# Swapping interface residues in an antibody Fv against the UvrC GIY-YIG domain

The target was the GIY-YIG domain of UvrABC system protein C from Christiangramia forsetii: NSPGVYQYFDKNGKILYVGKAKNLKKRVTSYFNKNHDSHRIGVMVKKICEIKHIVVASETDALLLENNLIKKHQPRFNV

The starting Fv was: VH: QVQLVQSGAEVKKPGASVKVSCKASGYTFAFHFMHWVRQAPGQGLEWMGYILPSLGIIKYNEKFKGKATMTSDTSASTAYMELSSLRSDDTAVYYCARQRSIISPFAYWGQGTTVTVSS VL: DIVMTQSPSTLSASVGDRVTITCKASQSIGYDLAWYQQKPGKAPKLLISDASTLESGVPSRFSGSGSGTEFTLTISSLQPDDFATYFCQQYYNDHLTFGQGTKLEIK

Co-folded model of the target and the binder:
Amino acid sequence: NSPGVYQYFDKNGKILYVGKAKNLKKRVTSYFNKNHDSHRIGVMVKKICEIKHIVVASETDALLLENNLIKKHQPRFNV
Amino acid sequence: QVQLVQSGAEVKKPGASVKVSCKASGYTFAFHFMHWVRQAPGQGLEWMGYILPSLGIIKYNEKFKGKATMTSDTSASTAYMELSSLRSDDTAVYYCARQRSIISPFAYWGQGTTVTVSS
Amino acid sequence: DIVMTQSPSTLSASVGDRVTITCKASQSIGYDLAWYQQKPGKAPKLLISDASTLESGVPSRFSGSGSGTEFTLTISSLQPDDFATYFCQQYYNDHLTFGQGTKLEIK
């Protein structure tokens, strides 16, 4: 119910993916309650150990933060 | 080392409530799902639901909606499960359990909490 | 819900025997299946993840196989410590379900 950025980490603490959402709870829940059409997403989801998030004030802030974190960390599953 | 330590055994009368605790150590409690699993005497294992403390994501097995309430206290690294309106068929061992990764089996289990409901 | 059905419900065997326990899923679950061992009064212990991956510290006489809807747990030479109840469990989706259990008894 809050906009923000979520981050997925593997068992070694390495960042796998950064995403943004209008509703963090709904978006994160969707990764784990159904099968994924994409083989790439399916492989990623099997590796997730920790889920962190950052709440922001607006969708614009979420987009900017997402872009900055992707540039900074170059996560394996972001293209 | 991941360790899950549960509260002690409880004996309750029908109609009462009970709140079982599961104190976690050896990992960052808020960032991992915690699951609850029940086992009635002489019976198999039954998944009850999960909570992700950081985002407040909770899912119940539909069978236990209205019976079980899952909460957590991140500052105490403790998950709770409350059972309301207890009946004799709620007599069981209740386990907390954690997956190693989110789509994986339960690598870590609490020792179990026996709840006995009798007149 | 994905229903997990184990067979047999009870298995009597002797030390040294090779035993096989079967688990069937009501729909394909790929490789997302675990096996647990449980002794009376104790929490379940994870033996095998992803259908065939042996957990650290688990003796090599335990093995798992299968994919899709049919899975097996094999103990190649039973030891006294292996008499217990065994459960399969799927984690293909986030509504987790267990098989009903197989009690392995000494003959």

Numbering is sequential along each chain, with no antibody scheme. Binder residues are marked heavy or light, and all others belong to the target. The structures and binding effects here were inferred by computation, and none was measured.

The site combined hydrophobic side chains (Val28, Phe32, Val45, Ile48, Ile51) with charged ones, including Lys46 and Glu50. CDR-H1 lay along the strand around Ile51, CDR-H2 reached the helix bearing Val28, and heavy Ile102 in CDR-H3 nestled against Phe32, Ile48 and Ile51. Light Asp32 and light Asp50 formed salt bridges with Lys46. Each step was built on the best design so far, called the parent, and compared with it.

## Step 1: CDR-H1

In the heavy Phe31→Asn variant, predicted recognition of the target was about equal to the parent's. The ring had rested on Glu50 and Lys52, whereas the amide hydrogen-bonded to Glu50. Both residues made a backbone hydrogen bond with Ile51, which suggested that the main chain mattered more here than the ring. The swap was not kept.

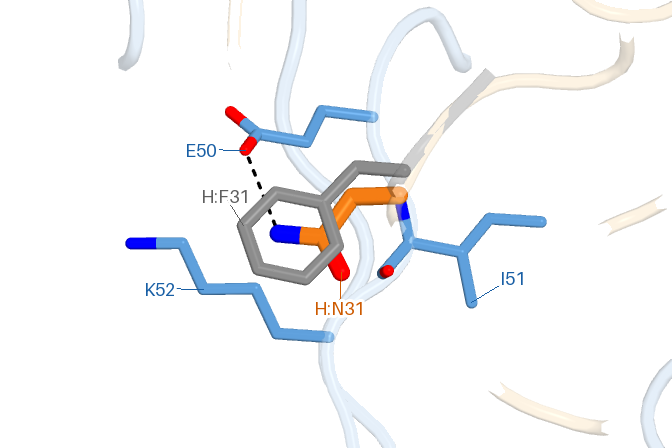
Heavy Phe31→Asn, with the old side chain gray, the new one orange, and target Glu50, Ile51 and Lys52 blue. The close-ups each come from a single predicted structure, whose polar contacts are dashed; the text goes by what most predictions agree on, which may be fewer bonds.

## Step 2: CDR-H1 and CDR-L3

With heavy Phe31→Ser + heavy Met34→Ile + light Tyr92→Asp, the binder was predicted to bind slightly less readily. The serine preserved the backbone bond to Ile51, and heavy position 34 had no lasting target contact either way. Light position 92 traded a hydrogen bond with Asn35 for a salt bridge with Lys34, while light Asp50 lost its bridge to Lys46. No single swap could be blamed, and the parent stayed.

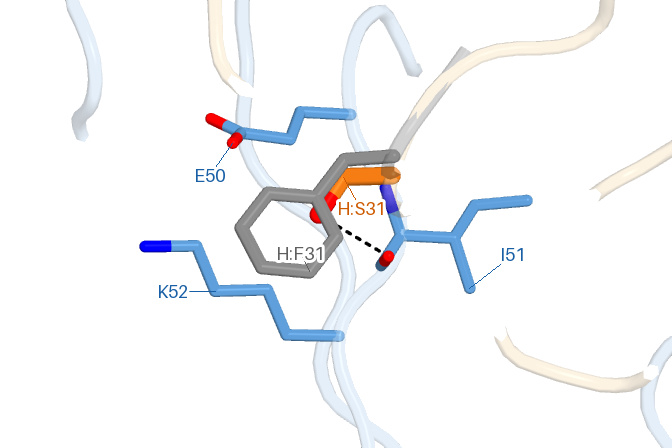
Heavy Phe31→Ser beside target Glu50, Ile51 and Lys52.

## Step 3: CDR-H1

Applied to this binder, heavy His32→Arg was predicted to be highly beneficial for binding. Histidine had touched Glu50 and hydrogen-bonded to the Cys49 backbone. Arginine lay against both residues and formed a salt bridge with Glu50, although light Asp50 lost its bridge to Lys46. A long, positive side chain probably suited this acidic spot on the strand better than a shorter, mostly neutral ring. This became the parent.

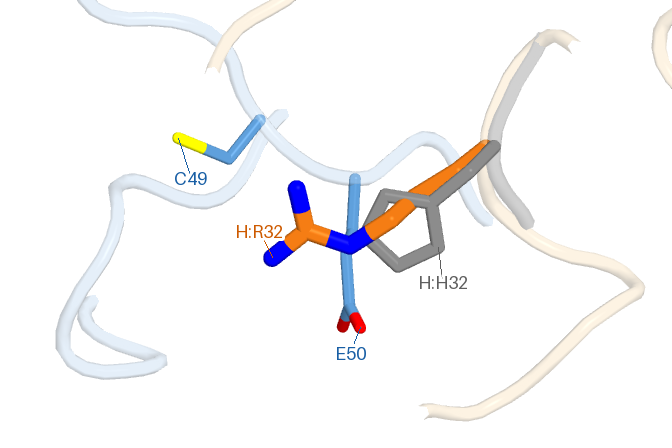
Heavy His32→Arg beside target Cys49 and Glu50.

## Step 4: The heavy CDRs

For heavy Phe31→Asn + heavy Phe33→Pro + heavy Gly56→Asn + heavy Ser101→Thr, the computed effect on binding was slightly favorable. Heavy Asn31 held the backbone bond to Ile51, and the proline met Phe32 where its predecessor had met Ile51. Heavy Asn56 made a backbone hydrogen bond to Lys25, which glycine had only grazed. The threonine replaced serine's faint contacts with a hydrogen bond to the Lys46 backbone and packing along Lys46 to Ile48, perhaps helped by its extra methyl.

Heavy Arg32 meanwhile exchanged its salt bridge for a hydrogen bond to the Cys49 backbone, so its value may have gone beyond charge pairing. The swaps were all carried forward, with their separate contributions unknown.

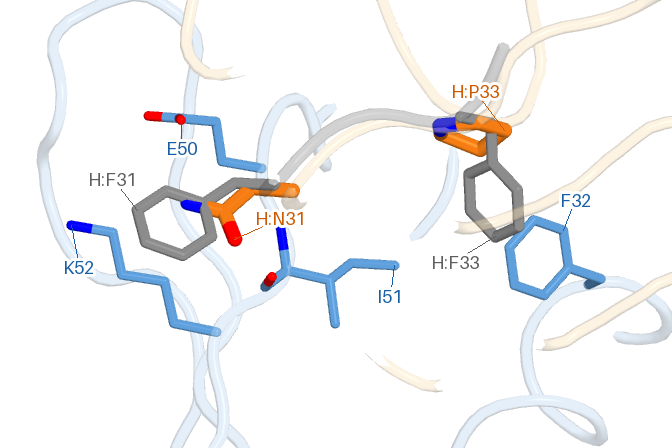
Heavy Phe31→Asn + heavy Phe33→Pro near target Phe32, Glu50, Ile51 and Lys52.

## Step 5: CDR-L1

Versus the parent, light Gly30→Asp was predicted to bind about equally well. Glycine had made no stable contact, and aspartate reached Lys34 with a salt bridge. Pairing with a flexible loop lysine may barely have repaid the cost of shedding water. The parent stood.

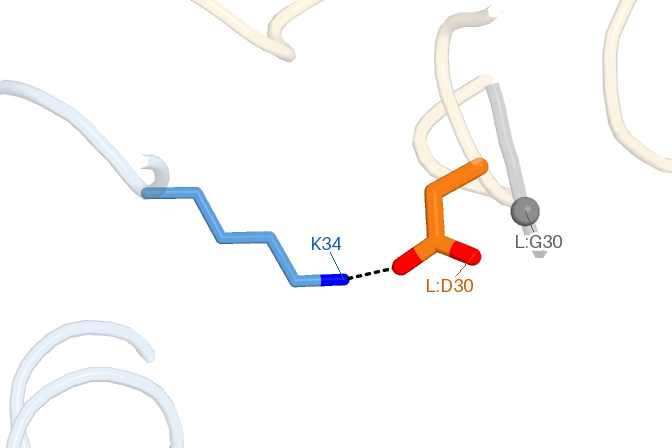
Light Gly30→Asp beside target Lys34.

## Step 6: CDR-H1

In the heavy Asn31→Ser variant, modelled recognition roughly matched the parent's. Serine added a hydrogen bond to Glu50 and retained the backbone bond to Ile51, again suggesting a position tolerant of different side chains. Asparagine stayed.

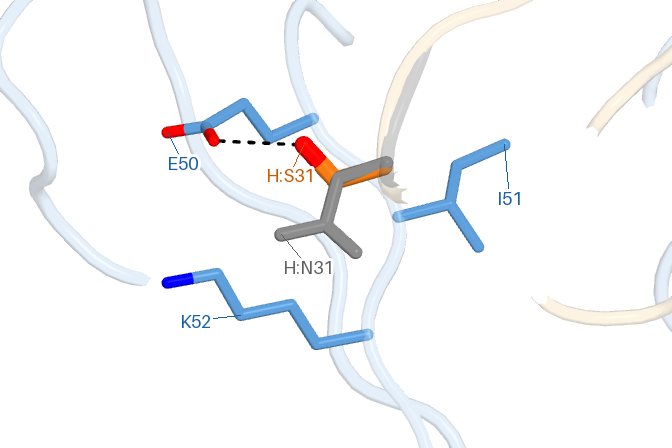
Heavy Asn31→Ser with target Glu50, Ile51 and Lys52.

## Step 7: CDR-H1, CDR-H2 and CDR-L3

Carrying heavy Asn31→Ser + heavy Ser54→Val + light Tyr92→Asp + light Asn93→Ser, the binder was expected to bind less readily. Heavy Ser31 behaved much as it had alone. The valine pressed on Ile51 and His53, which serine had only brushed, and heavy Leu52 lost Ile51, possibly through crowding. Light Asp92 bridged to Lys34, while light Ser93 scarcely reached it. Light Tyr92→Asp had now appeared in two setbacks, though never alone. The set was dropped.

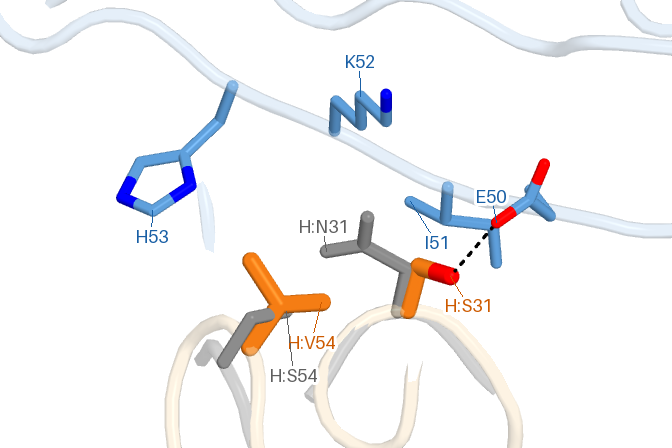
Heavy Asn31→Ser + heavy Ser54→Val along target Glu50 to His53.

## Step 8: CDR-H1, CDR-H2 and CDR-L3

Applied together, heavy Asn31→Ser + heavy Pro33→Ile + heavy Ser54→Thr + light Asn93→Ser were predicted to be roughly neutral for binding. Heavy Ser31 again bonded to Glu50, isoleucine met Phe32 as proline had, and light Ser93 made no lasting contact. The threonine leaned on Ile51 and hydrogen-bonded to His53, which valine's side chain could not do. Losses elsewhere, including the bond from heavy Arg32 to Cys49, may have offset this. Nothing was kept.

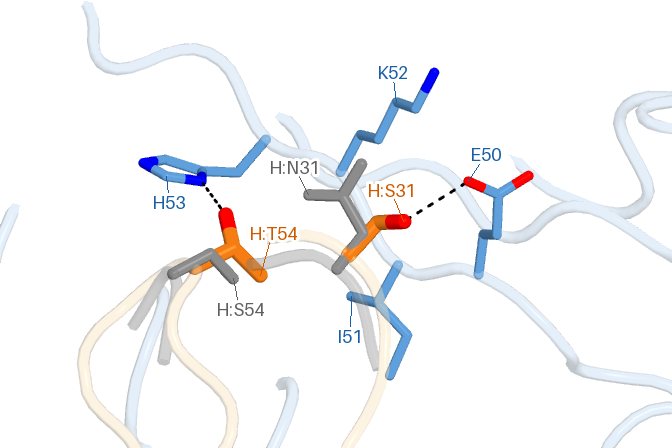
Heavy Asn31→Ser + heavy Ser54→Thr along target Glu50 to His53.

## Step 9: CDR-H2, CDR-H3 and CDR-L2

For heavy Leu55→Val + heavy Arg100→Ile + light Asp50→Met, the computed effect on binding was strongly unfavorable. Valine still reached Val28 and His53, and heavy position 100 remained at the fringe near Cys49. Methionine gave up the salt bridge to Lys46, and heavy Thr101 lost its bond to that residue's backbone. A looser hold on Lys46 may have contributed, but the same bridge had vanished in step 3, so its loss hardly explained so large a drop. The parent remained.

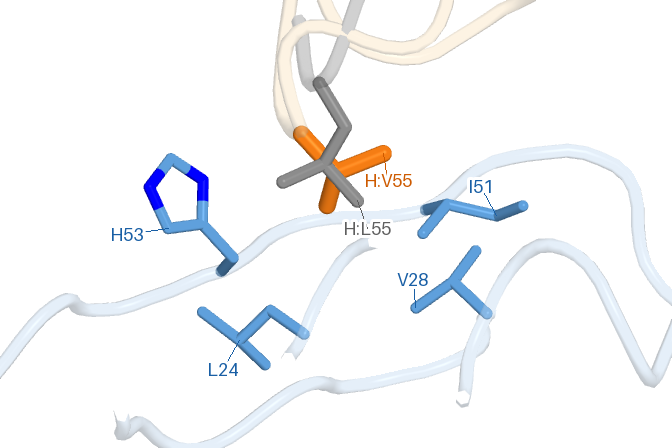
Heavy Leu55→Val among target Leu24, Val28, Ile51 and His53.

## Step 10: CDR-H2, CDR-L1 and CDR-L3

Against the parent, heavy Asn56→Asp + light Gly30→Asp + light Asn93→Ser was modelled as binding about equally well. Heavy position 56 still bonded to Lys25 through its backbone, with no salt bridge from the new charge. Light Asp30 paired with Lys34 again, and light Ser93 just grazed Asn33. These swaps were set aside.

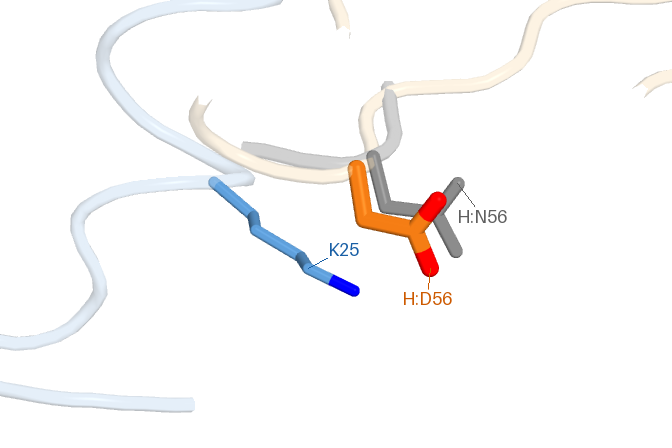
Heavy Asn56→Asp beside target Lys25.

## Step 11: CDR-L1

In the light Asp32→Lys variant, predicted recognition was poorer than in the parent. The salt bridge to Lys46 gave way to glancing contact with Asn35 and Lys46, and heavy Thr101 also lost its hold on Lys46. Putting a positive charge beside that lysine probably disturbed both chains' grip on it. Aspartate was retained.

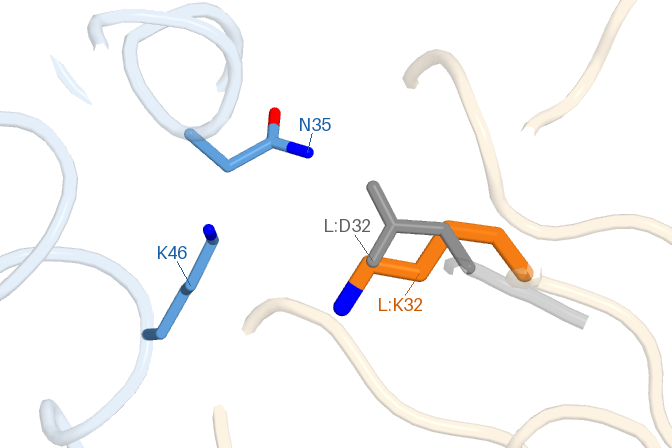
Light Asp32→Lys near target Asn35 and Lys46.

## Step 12: CDR-H3 and CDR-L1

With heavy Gln99→Met + heavy Ile103→Gln + light Gly30→Asp, the binder was predicted to bind slightly more readily. Heavy Gln103 stayed against Lys46 but let go of Val45, which heavy Ile102 picked up. A polar amide may have suited the lysine's surroundings. Neither heavy Met99 nor, this time, light Asp30 touched the target consistently, so the contacts left the small gain largely unexplained. This became the parent.

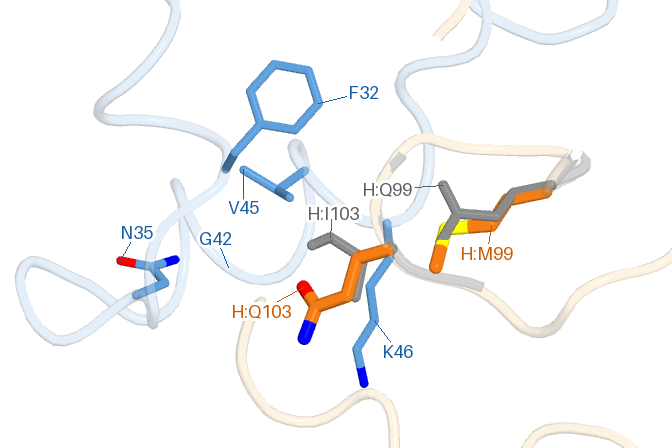
Heavy Ile103→Gln + heavy Gln99→Met with target Phe32, Asn35, Gly42, Val45 and Lys46.

## Step 13: CDR-H3, CDR-L1 and CDR-L3

On this background, heavy Thr101→Ser + light Tyr31→Asp + light Tyr92→Asn was predicted to be about neutral for binding. Serine lost threonine's packing against Lys46 and Lys47 but kept the bond to the Lys46 backbone, suggesting that the methyl was dispensable. Light positions 31 and 92 still only skimmed Lys46 and Lys34, respectively. The parent was unchanged.

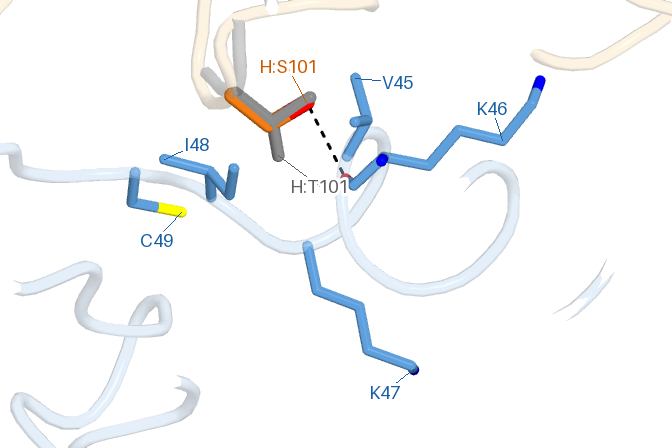
Heavy Thr101→Ser along target Val45 to Cys49.

## Step 14: The heavy CDRs

The computed effect of heavy Arg32→Tyr + heavy Ser54→Gln + heavy Thr101→Arg on binding was strongly unfavorable. Tyrosine still lay against Cys49 and Glu50, but lacked the charge and the bond to the Cys49 backbone. Heavy Arg101 kept the bond to the Lys46 backbone while bringing positive charge near Lys47. The glutamine gained hydrogen bonds to Ile51 and His53 as heavy Leu52 lost Ile51. Given step 3, removing heavy Arg32 was a likely cause, though it was not isolated. The set was discarded.

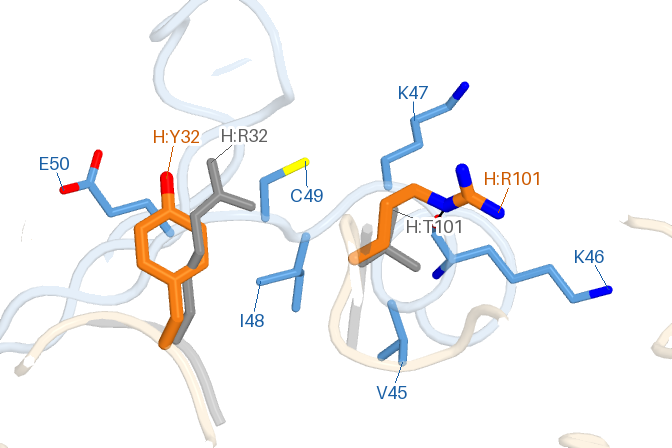
Heavy Thr101→Arg + heavy Arg32→Tyr along target Val45 to Glu50.

## Step 15: CDR-H2, CDR-H3 and CDR-L3

Versus the parent, heavy Ile57→Trp + heavy Arg100→Leu + light Asp94→Leu was predicted to bind far worse. Tryptophan reached Phe32 at the expense of Val28, and heavy Leu52 lost Ile51, perhaps because the ring was too bulky. Light Leu94 kept Phe32 but lost the polar Asn33. Heavy position 100 remained marginal, yet this was the second large drop involving a hydrophobic replacement there, hinting at an indirect role for the arginine. The parent stayed.

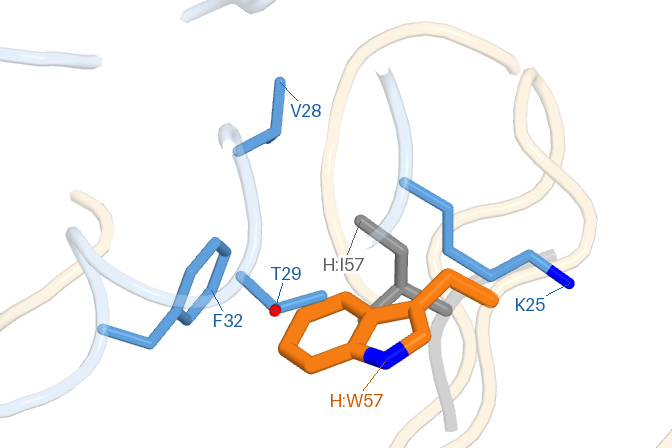
Heavy Ile57→Trp among target Lys25, Val28, Thr29 and Phe32.

## Step 16: CDR-H1, CDR-L1 and CDR-L3

In the heavy Thr28→Asn + light Tyr31→Asp + light Asp32→Tyr + light Asp94→Leu variant, modelled recognition was poorer than the parent's. The first two positions made only faint contact before and after. Light Tyr32 lay against Lys34 and Lys46 without aspartate's salt bridge, and light Leu94 again lost Asn33. Light Asp50 gained a bridge to Lys46, but the result still fitted step 11 in suggesting that light position 32 needed its acid. None of these swaps was kept.

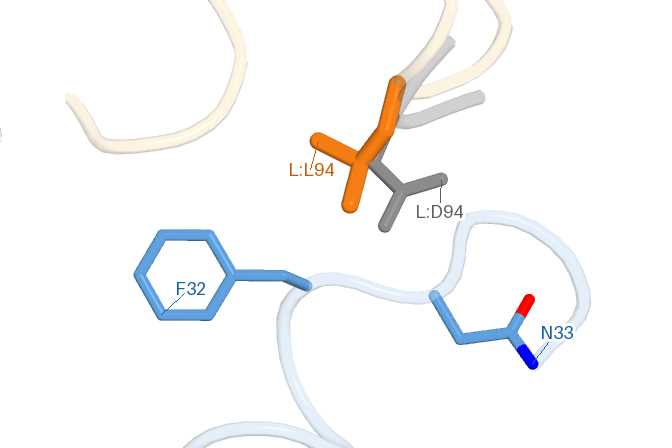
Light Asp94→Leu beside target Phe32 and Asn33.

## The best design and what the target wanted

The step 12 design came out on top, with predicted binding far better than the start. It carried heavy Phe31→Asn + heavy His32→Arg + heavy Phe33→Pro + heavy Gly56→Asn + heavy Gln99→Met + heavy Ser101→Thr + heavy Ile103→Gln + light Gly30→Asp, and its interface was modelled with confidence.

Its sequence was: VH: QVQLVQSGAEVKKPGASVKVSCKASGYTFANRPMHWVRQAPGQGLEWMGYILPSLNIIKYNEKFKGKATMTSDTSASTAYMELSSLRSDDTAVYYCARMRTIQSPFAYWGQGTTVTVSS VL: DIVMTQSPSTLSASVGDRVTITCKASQSIDYDLAWYQQKPGKAPKLLISDASTLESGVPSRFSGSGSGTEFTLTISSLQPDDFATYFCQQYYNDHLTFGQGTKLEIK

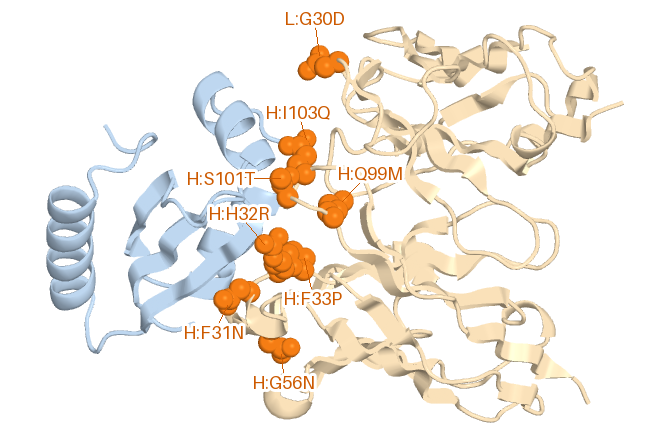
The final complex, with the target pale blue, the binder pale orange and side chains differing from the start as orange spheres.

The predictions most clearly favored arginine at heavy position 32, against Cys49 and Glu50, and aspartate at light position 32, opposite Lys46. Each was supported by a single swap. Heavy position 31 accepted Phe, Asn or Ser while its backbone paired with Ile51, and a small hydroxyl side chain suited heavy position 101. Heavy Leu52, heavy Leu55, heavy Ile57 and heavy Ile102 covered the hydrophobic patch, though none was tested alone.

The predictions argued against reversing the charge at light position 32. Less certainly, since these swaps came in groups, they also disfavored tyrosine at heavy position 32, bulk at heavy positions 57 and 101, and hydrophobic replacements for heavy Arg100 or light Asp94. Extra salt bridges to Lys34 brought no evident benefit. The favored binder paired with the strand, covered the hydrophobic patch and matched the charges at Glu50 and Lys46.